Q: What is the target, and where does the antibody Fv sit on it?

Target: MFLDTSAVIELFLGTEKGKRVLESIKEEEAFISIITYAEVAMWCKREGKDFEIWRENVEKITSVVDLDPQIAYDAANITFEAKQKDKSFGIIDGIILASARSVNQRLITKDKHFEGFSDVVIL

Starting Fv: VH: QVQLQQSGAEVKKPGESLKISCEASGYSFTDYWIGWVRQMPGKGLEWMGIIYPGDSDTRYSPPFQGQVTITADRSITTAYLEWSSLKASDTAMYYCAREGSFPAIGSFDPWGQGTLVTVSS VL: DIQMTQSPDSLAVSLGERATINCESSQTLQSKPIDIIDLAWYQQKPGQPPKLLISWGSNRLSGVPDRFSGSGSGTSFTLTISSLQAEDVAVYYCQQGLDNIFTFGQGTRLEIK

Folding the sequences together gives this model.
Amino acid sequence: MFLDTSAVIELFLGTEKGKRVLESIKEEEAFISIITYAEVAMWCKREGKDFEIWRENVEKITSVVDLDPQIAYDAANITFEAKQKDKSFGIIDGIILASARSVNQRLITKDKHFEGFSDVVIL
Amino acid sequence: QVQLQQSGAEVKKPGESLKISCEASGYSFTDYWIGWVRQMPGKGLEWMGIIYPGDSDTRYSPPFQGQVTITADRSITTAYLEWSSLKASDTAMYYCAREGSFPAIGSFDPWGQGTLVTVSS
Amino acid sequence: DIQMTQSPDSLAVSLGERATINCESSQTLQSKPIDIIDLAWYQQKPGQPPKLLISWGSNRLSGVPDRFSGSGSGTSFTLTISSLQAEDVAVYYCQQGLDNIFTFGQGTRLEIK
């Protein structure tokens, strides 16, 4: 499975949705985008959370997918098409979905902007 | 800061009803499980049950199933432990505790201060 | 249900010496394909609520002294206090929490020799 930043934040908070993510990670391989590091770091700054606690522990349970030129190009295509239906769909959303597709994984997210994609599971 | 504040100590007689409270603050009450733990005098910790206030999903340890009722009131961010008819063997300290954040999922942090219940004949 | 058994029931250790408390589960607490251990350790001092020390077998919580460490895998787990201090006199509990079902060990009383 591939986790977006919203799913990772639920995991870090330990909410019931985060627990469901953790249970799934026990059964199959989990991936995150390198972009999620930046987004979680920003979230930690806003919320007064300790980013090092998150980084130290999440690295035990996930594999990181780096951003490369092909993922970036695929993200632009996804975002351009998705914006035809939902103007609030952003390039970061496109990068996350393109990254999930690059490792052939379904995307797990809280973000309802991803509704209608067959390779996405909404939490 | 996440805090759990329990109701004060109780002295009751066998057969009386009792409802003790655990008021939560400093977090989203509906997003976390809250559990109850009994400690009989001079004994260890016993998990009684747990509730998810978001949908009231409730799980009991088998010895406590049908013996107590765990509820939550989202409007005042409070969980409850209730007996319809107390027994002298219910004399114990009762703790509420929240399931922890990552990486403490599957454990309890923080704990309430405890509510001492004394049931004397 | 998962049974949790601690040993010993009580332990006396000299100040500055190493204390070791064992916990055994009736089934594995180790998750796959990742290396998460669904085991916690608690300290309880007289008149106080339990305090979480260790989660996931070995993760020390913030504010817990470095002398506390957790180890083990599968069904066998250990809490170690590397250099016993006077304030470490307490009862210690292990706990598992699989599938929203929780089981505590019976407790181990730690005293100064």

A: It is the ribonuclease VapC from Euryarchaeota. The site spans L11 to E28 and I53 to I61, mostly helical and mixing hydrophobic with charged residues. All structures and binding effects here are inferred by computation, not observed. Binder residues carry HC or LC for heavy or light chain, unmarked residues are the target's, and numbering is sequential along each chain.

Q: What do HC Y52F, HC I105F and LC S31A do in the first trial?

A: Originally HC Y52 touches E16, HC I105 lies against G14, K19 and L22, and LC S31 meets K26. The variant is predicted to bind worse than the start, which remains the current lead. No reliable pose emerges to explain why.

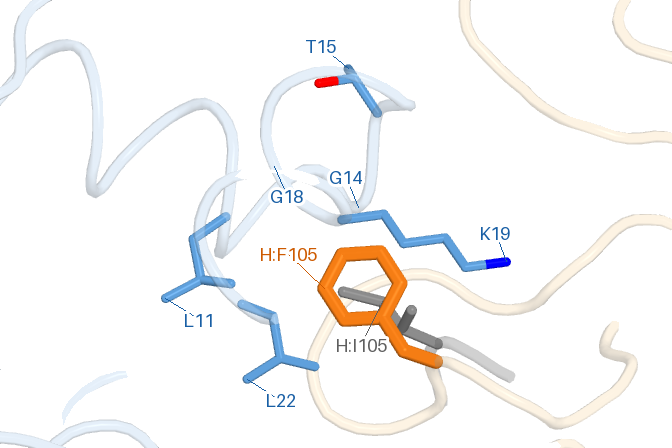
HC I105F near G14, K19 and L22, with the old side chain gray, the new one orange and target residues blue. Each close-up shows one of several predicted models, with close polar atoms joined by dashes; only those that persist from model to model count as bonds in the text.

Q: What about HC Y52K, HC F102R and LC S31N?

A: Besides the E16 and K26 contacts, this alters HC F102 in CDR-H3, which nestles among L11, F12, N57, V58 and I61. Predicted binding is worse. The pose is uncertain, though charged arginine plausibly suits that hydrophobic patch poorly.

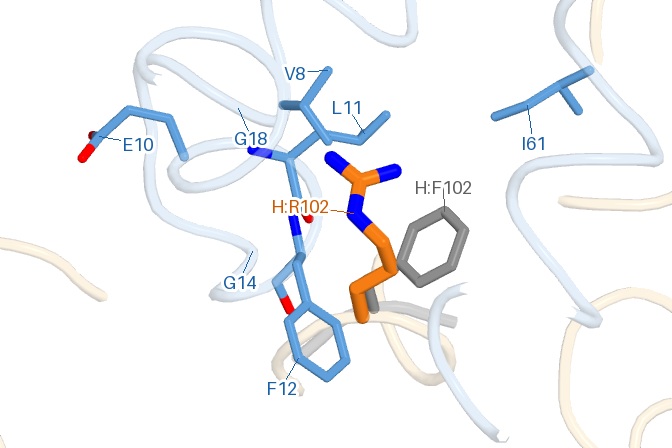
HC F102R, laid onto the earlier pose, near L11, F12 and I61.

Q: And LC P33N alone?

A: This CDR-L1 proline rests on the loop of K26, E27 and E28. With asparagine, the design is predicted to bind better and becomes the current lead. It keeps that packing and hydrogen-bonds to the backbone of I25 and E28, while its own backbone bonds to that of K26. Asparagine probably helps by supplying donors that proline lacks.

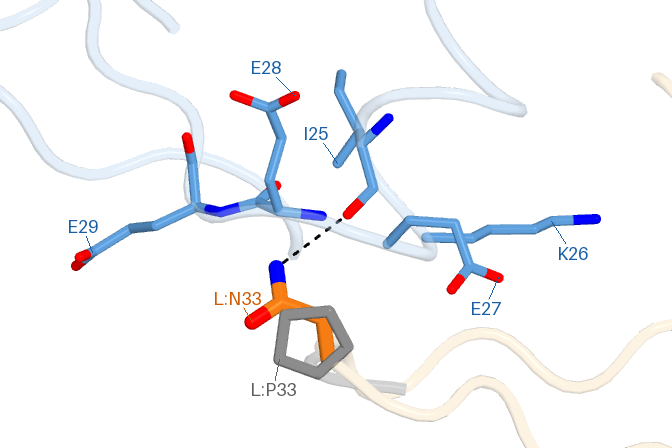
LC P33N beside I25, K26, E27 and E28.

Q: How does HC S101T fare?

A: The serine, in CDR-H3, hydrogen-bonds to the L13 backbone. Predicted binding is essentially unchanged, and the substitution is not kept. Threonine leans on L13 instead, perhaps an even trade.

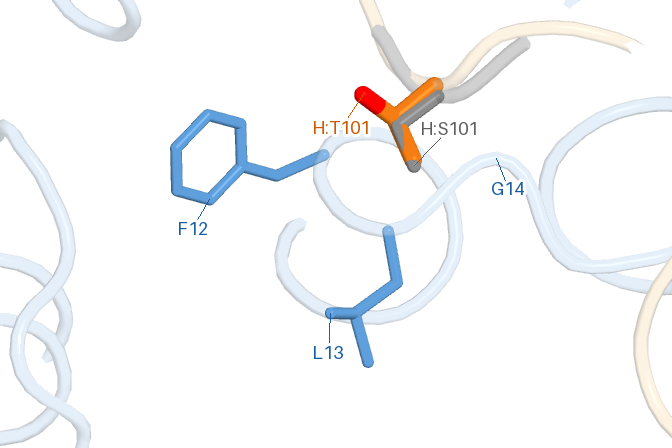
HC S101T beside F12, L13 and G14.

Q: What happens with LC N33Q, LC I34T and LC N59D?

A: LC N33 holds the loop backbone, LC I34 touches I25, K26 and I61, and LC N59 grazes N57 and K60. This combination is predicted to bind worse. Aspartate gains a salt bridge to K60, but glutamine loses the hydrogen bonds and threonine retains only I61. Those losses probably outweigh the gain.

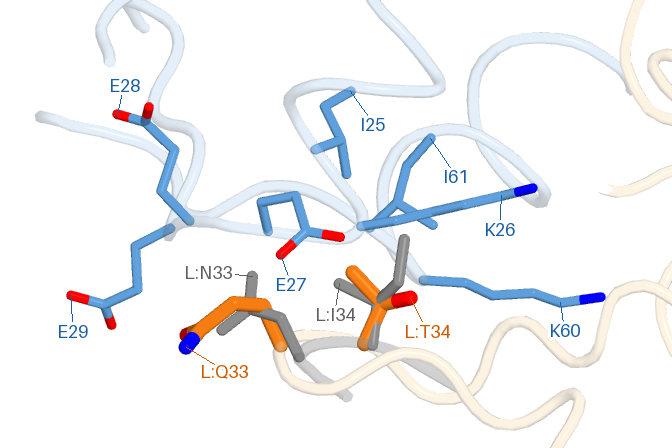
LC N33Q and LC I34T near I25, K26, E28 and I61.

Q: And HC D31G, HC I105M and LC D38Y?

A: HC D31 touches T15 and bonds backbone to backbone with E16, HC I105 covers G14, K19 and L22, and LC D38 forms a salt bridge with K26. Far worse binding is predicted. Losing the charge pair may matter, but without a dependable pose the cause stays open.

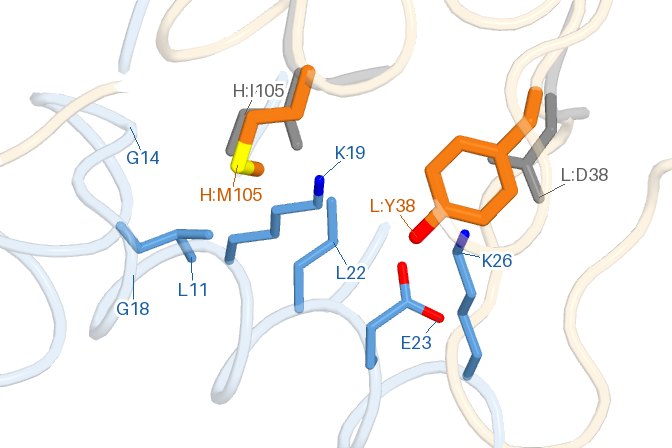
HC I105M and LC D38Y, laid onto the earlier pose, near K19, L22 and K26.

Q: What comes of HC Y52D, HC F102R and LC N59F?

A: HC Y52 meets E16, HC F102 fills the hydrophobic patch, here including W54, and LC N59 skims N57 and K60. The variant is predicted to bind far worse and cannot be placed confidently. Arginine again replaces a central ring, and aspartate might repel E16, but neither effect is isolated.

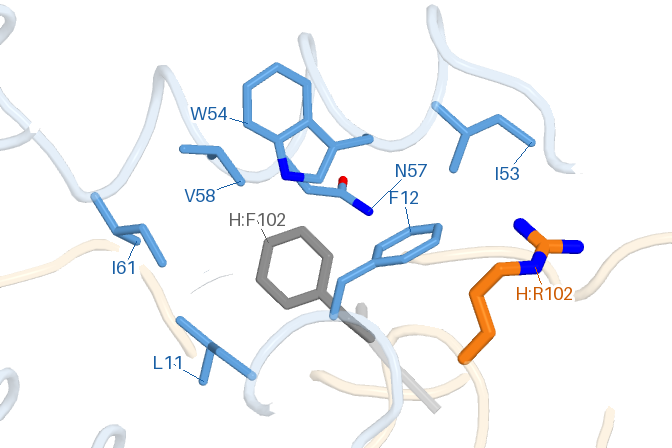
HC F102R among F12, W54, N57 and I61.

Q: Suppose CDR-H3 takes HC S101D, HC P103V and HC G106Y?

A: The serine bonds to L13, the proline touches I53 and N57, and the glycine has no lasting contact. The design is predicted to bind about as well, so the current lead stands. Tyrosine reaches K19, L22, E23 and K26, valine touches N57, and aspartate loses the L13 bond. Gains and losses may cancel.

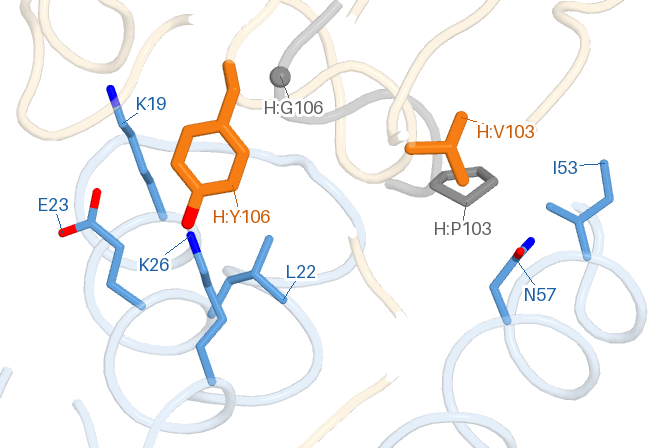
HC G106Y and HC P103V with K19, L22, K26 and N57.

Q: What does LC N33V do?

A: The asparagine hydrogen-bonds to the backbone of I25, K26 and E28. With valine, the Fv is predicted to bind worse. Packing survives but the bonds vanish, as with glutamine, suggesting that both polarity and length matter here.

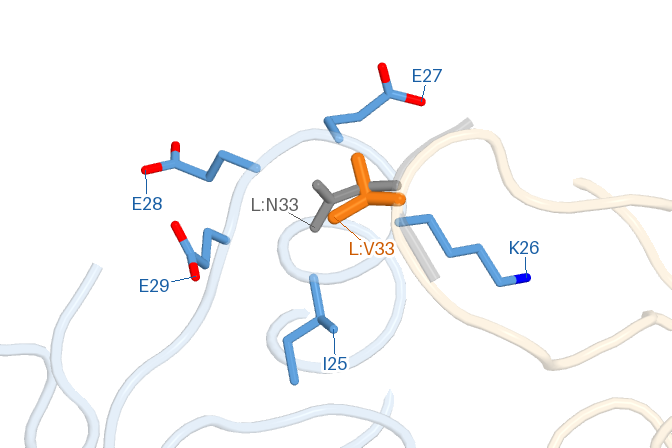
LC N33V beside I25, K26, E27 and E28.

Q: And HC P103V by itself?

A: The proline sits against I53 and N57. This variant is predicted to bind far better and becomes the current lead. Valine keeps both contacts, adds packing on F12 and forms a backbone-to-backbone hydrogen bond with it, probably using the NH that proline lacks. HC F102 shifts from L11, N57 and I61 toward W43, K49 and I53. Earlier, HC S101D, HC G106Y or both apparently masked this benefit.

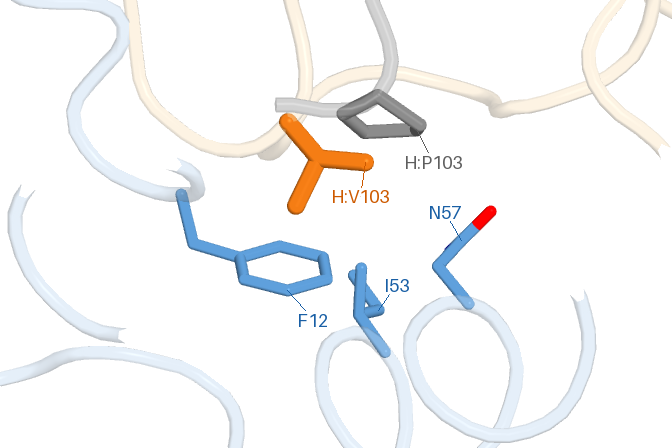
HC P103V with F12, I53 and N57.

Q: How about HC Y52L, LC D35I and LC L98F?

A: HC Y52 touches E16, LC D35 contacts K60 and shares a backbone bond with it, and LC L98 brushes K26. Predicted binding is better, and all three enter the current lead. Leucine still meets E16, isoleucine loses the bond but lies on K60 and I61, and phenylalanine reaches L22. Added hydrophobic contact is a likely reason, though no single substitution can be credited.

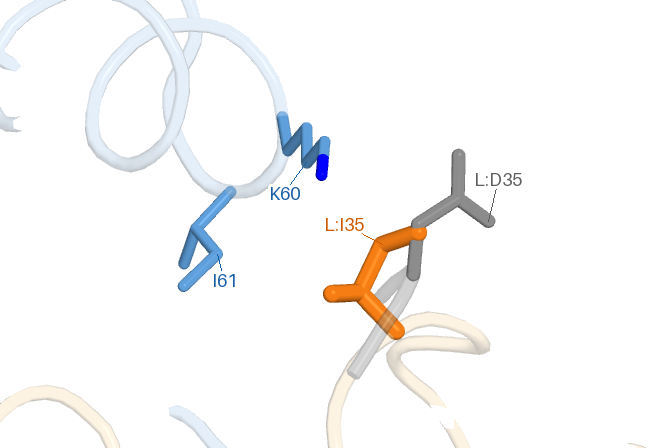
LC D35I beside K60 and I61.

Q: What follows from HC L52F, HC I105F and LC S31G?

A: HC L52 meets E16, HC I105 now fits among L11, G14, G18, K19 and L22, and LC S31 touches K26. The result is predicted to bind far worse. HC F52 keeps E16, but HC F105 misses L11 and G18, glycine hardly reaches K26, and HC V103 loses its F12 bond. HC F105, present in two worse variants, may be too bulky.

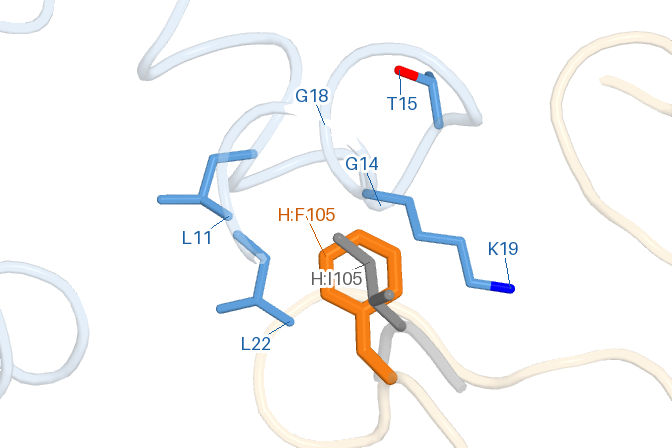
HC I105F near L11, G14, G18, K19 and L22.

Q: And HC Y32Q?

A: This CDR-H1 tyrosine bonds to the L13 backbone and covers G14 and T15. The prediction is for worse binding. Glutamine bonds to both the L13 and G14 backbones, yet gives up T15, and the HC V103 bond to F12 disappears. The ring may help seat the neighboring loop.

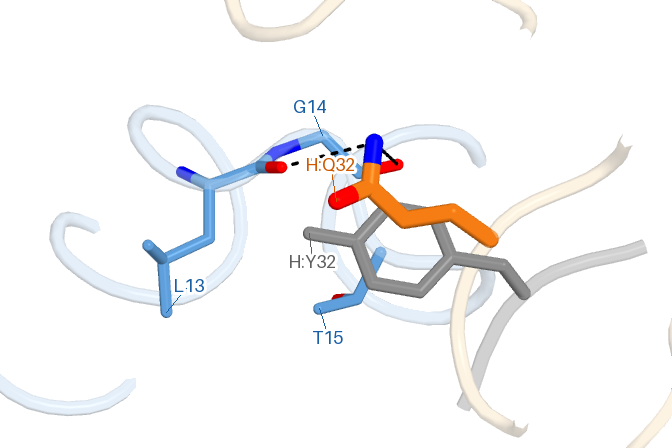
HC Y32Q beside L13, G14 and T15.

Q: What about LC N100L?

A: In CDR-L3, this asparagine touches and hydrogen-bonds to K19. The leucine variant is predicted to bind far worse. It still touches K19 but cannot accept that bond, probably leaving the charge less well satisfied. The HC V103 bond to F12 also goes.

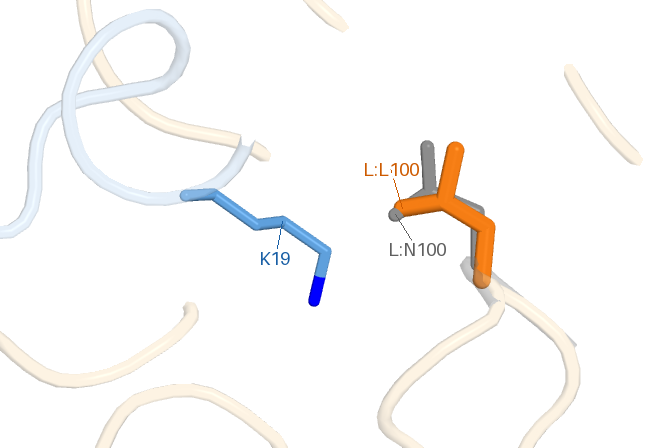
LC N100L beside K19.

Q: And HC W33I?

A: The CDR-H1 tryptophan lies against E16. Predicted binding is far worse. Isoleucine loses E16 and only grazes K19, and again the HC V103 bond to F12 is lost. A broad ring seems to support the pose beyond its own contact.

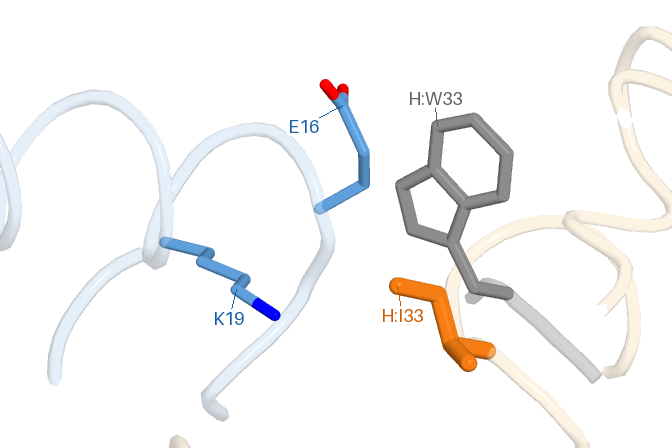
HC W33I with E16 and K19.

Q: Which design is best overall?

A: The one carrying HC Y52L, HC P103V, LC P33N, LC D35I and LC L98F. It is predicted to bind far better than the start, with a confidently modelled interface.

Its sequence: VH: QVQLQQSGAEVKKPGESLKISCEASGYSFTDYWIGWVRQMPGKGLEWMGIILPGDSDTRYSPPFQGQVTITADRSITTAYLEWSSLKASDTAMYYCAREGSFVAIGSFDPWGQGTLVTVSS VL: DIQMTQSPDSLAVSLGERATINCESSQTLQSKNIIIIDLAWYQQKPGQPPKLLISWGSNRLSGVPDRFSGSGSGTSFTLTISSLQAEDVAVYYCQQGFDNIFTFGQGTRLEIK

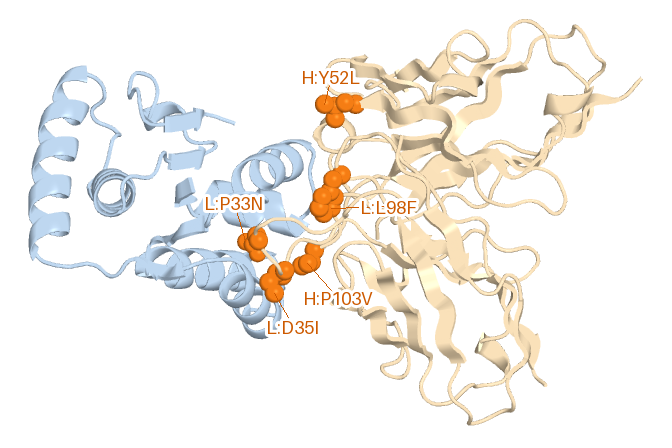
The whole final complex, with the target pale blue, the binder pale orange and side chains changed from the start as orange spheres.

Q: What does this target want from a binder?

A: The predictions favor a hydrophobic CDR-H3: aromatic HC F102 against F12, I53 and W54, HC V103 with its backbone free to bond to F12, and aliphatic HC I105 between L11 and L22. They favor rings at HC Y32 and HC W33 along G14 to E16, and polar partners for K19 in LC N100 and the salt-bridging HC E99. Asparagine is preferred at LC 33, although only its backbone bond and packing with K26 persist in the final model. Hydrophobic LC I35 and LC F98 cover I61 and L22, but are supported only jointly with HC L52.

The predictions argue against proline at HC 103 or LC 33, valine at LC 33, leucine at LC 100, and removing either CDR-H1 ring. Arginine at HC 102 and phenylalanine at HC 105 also look unfavorable, though both appear only in combinations.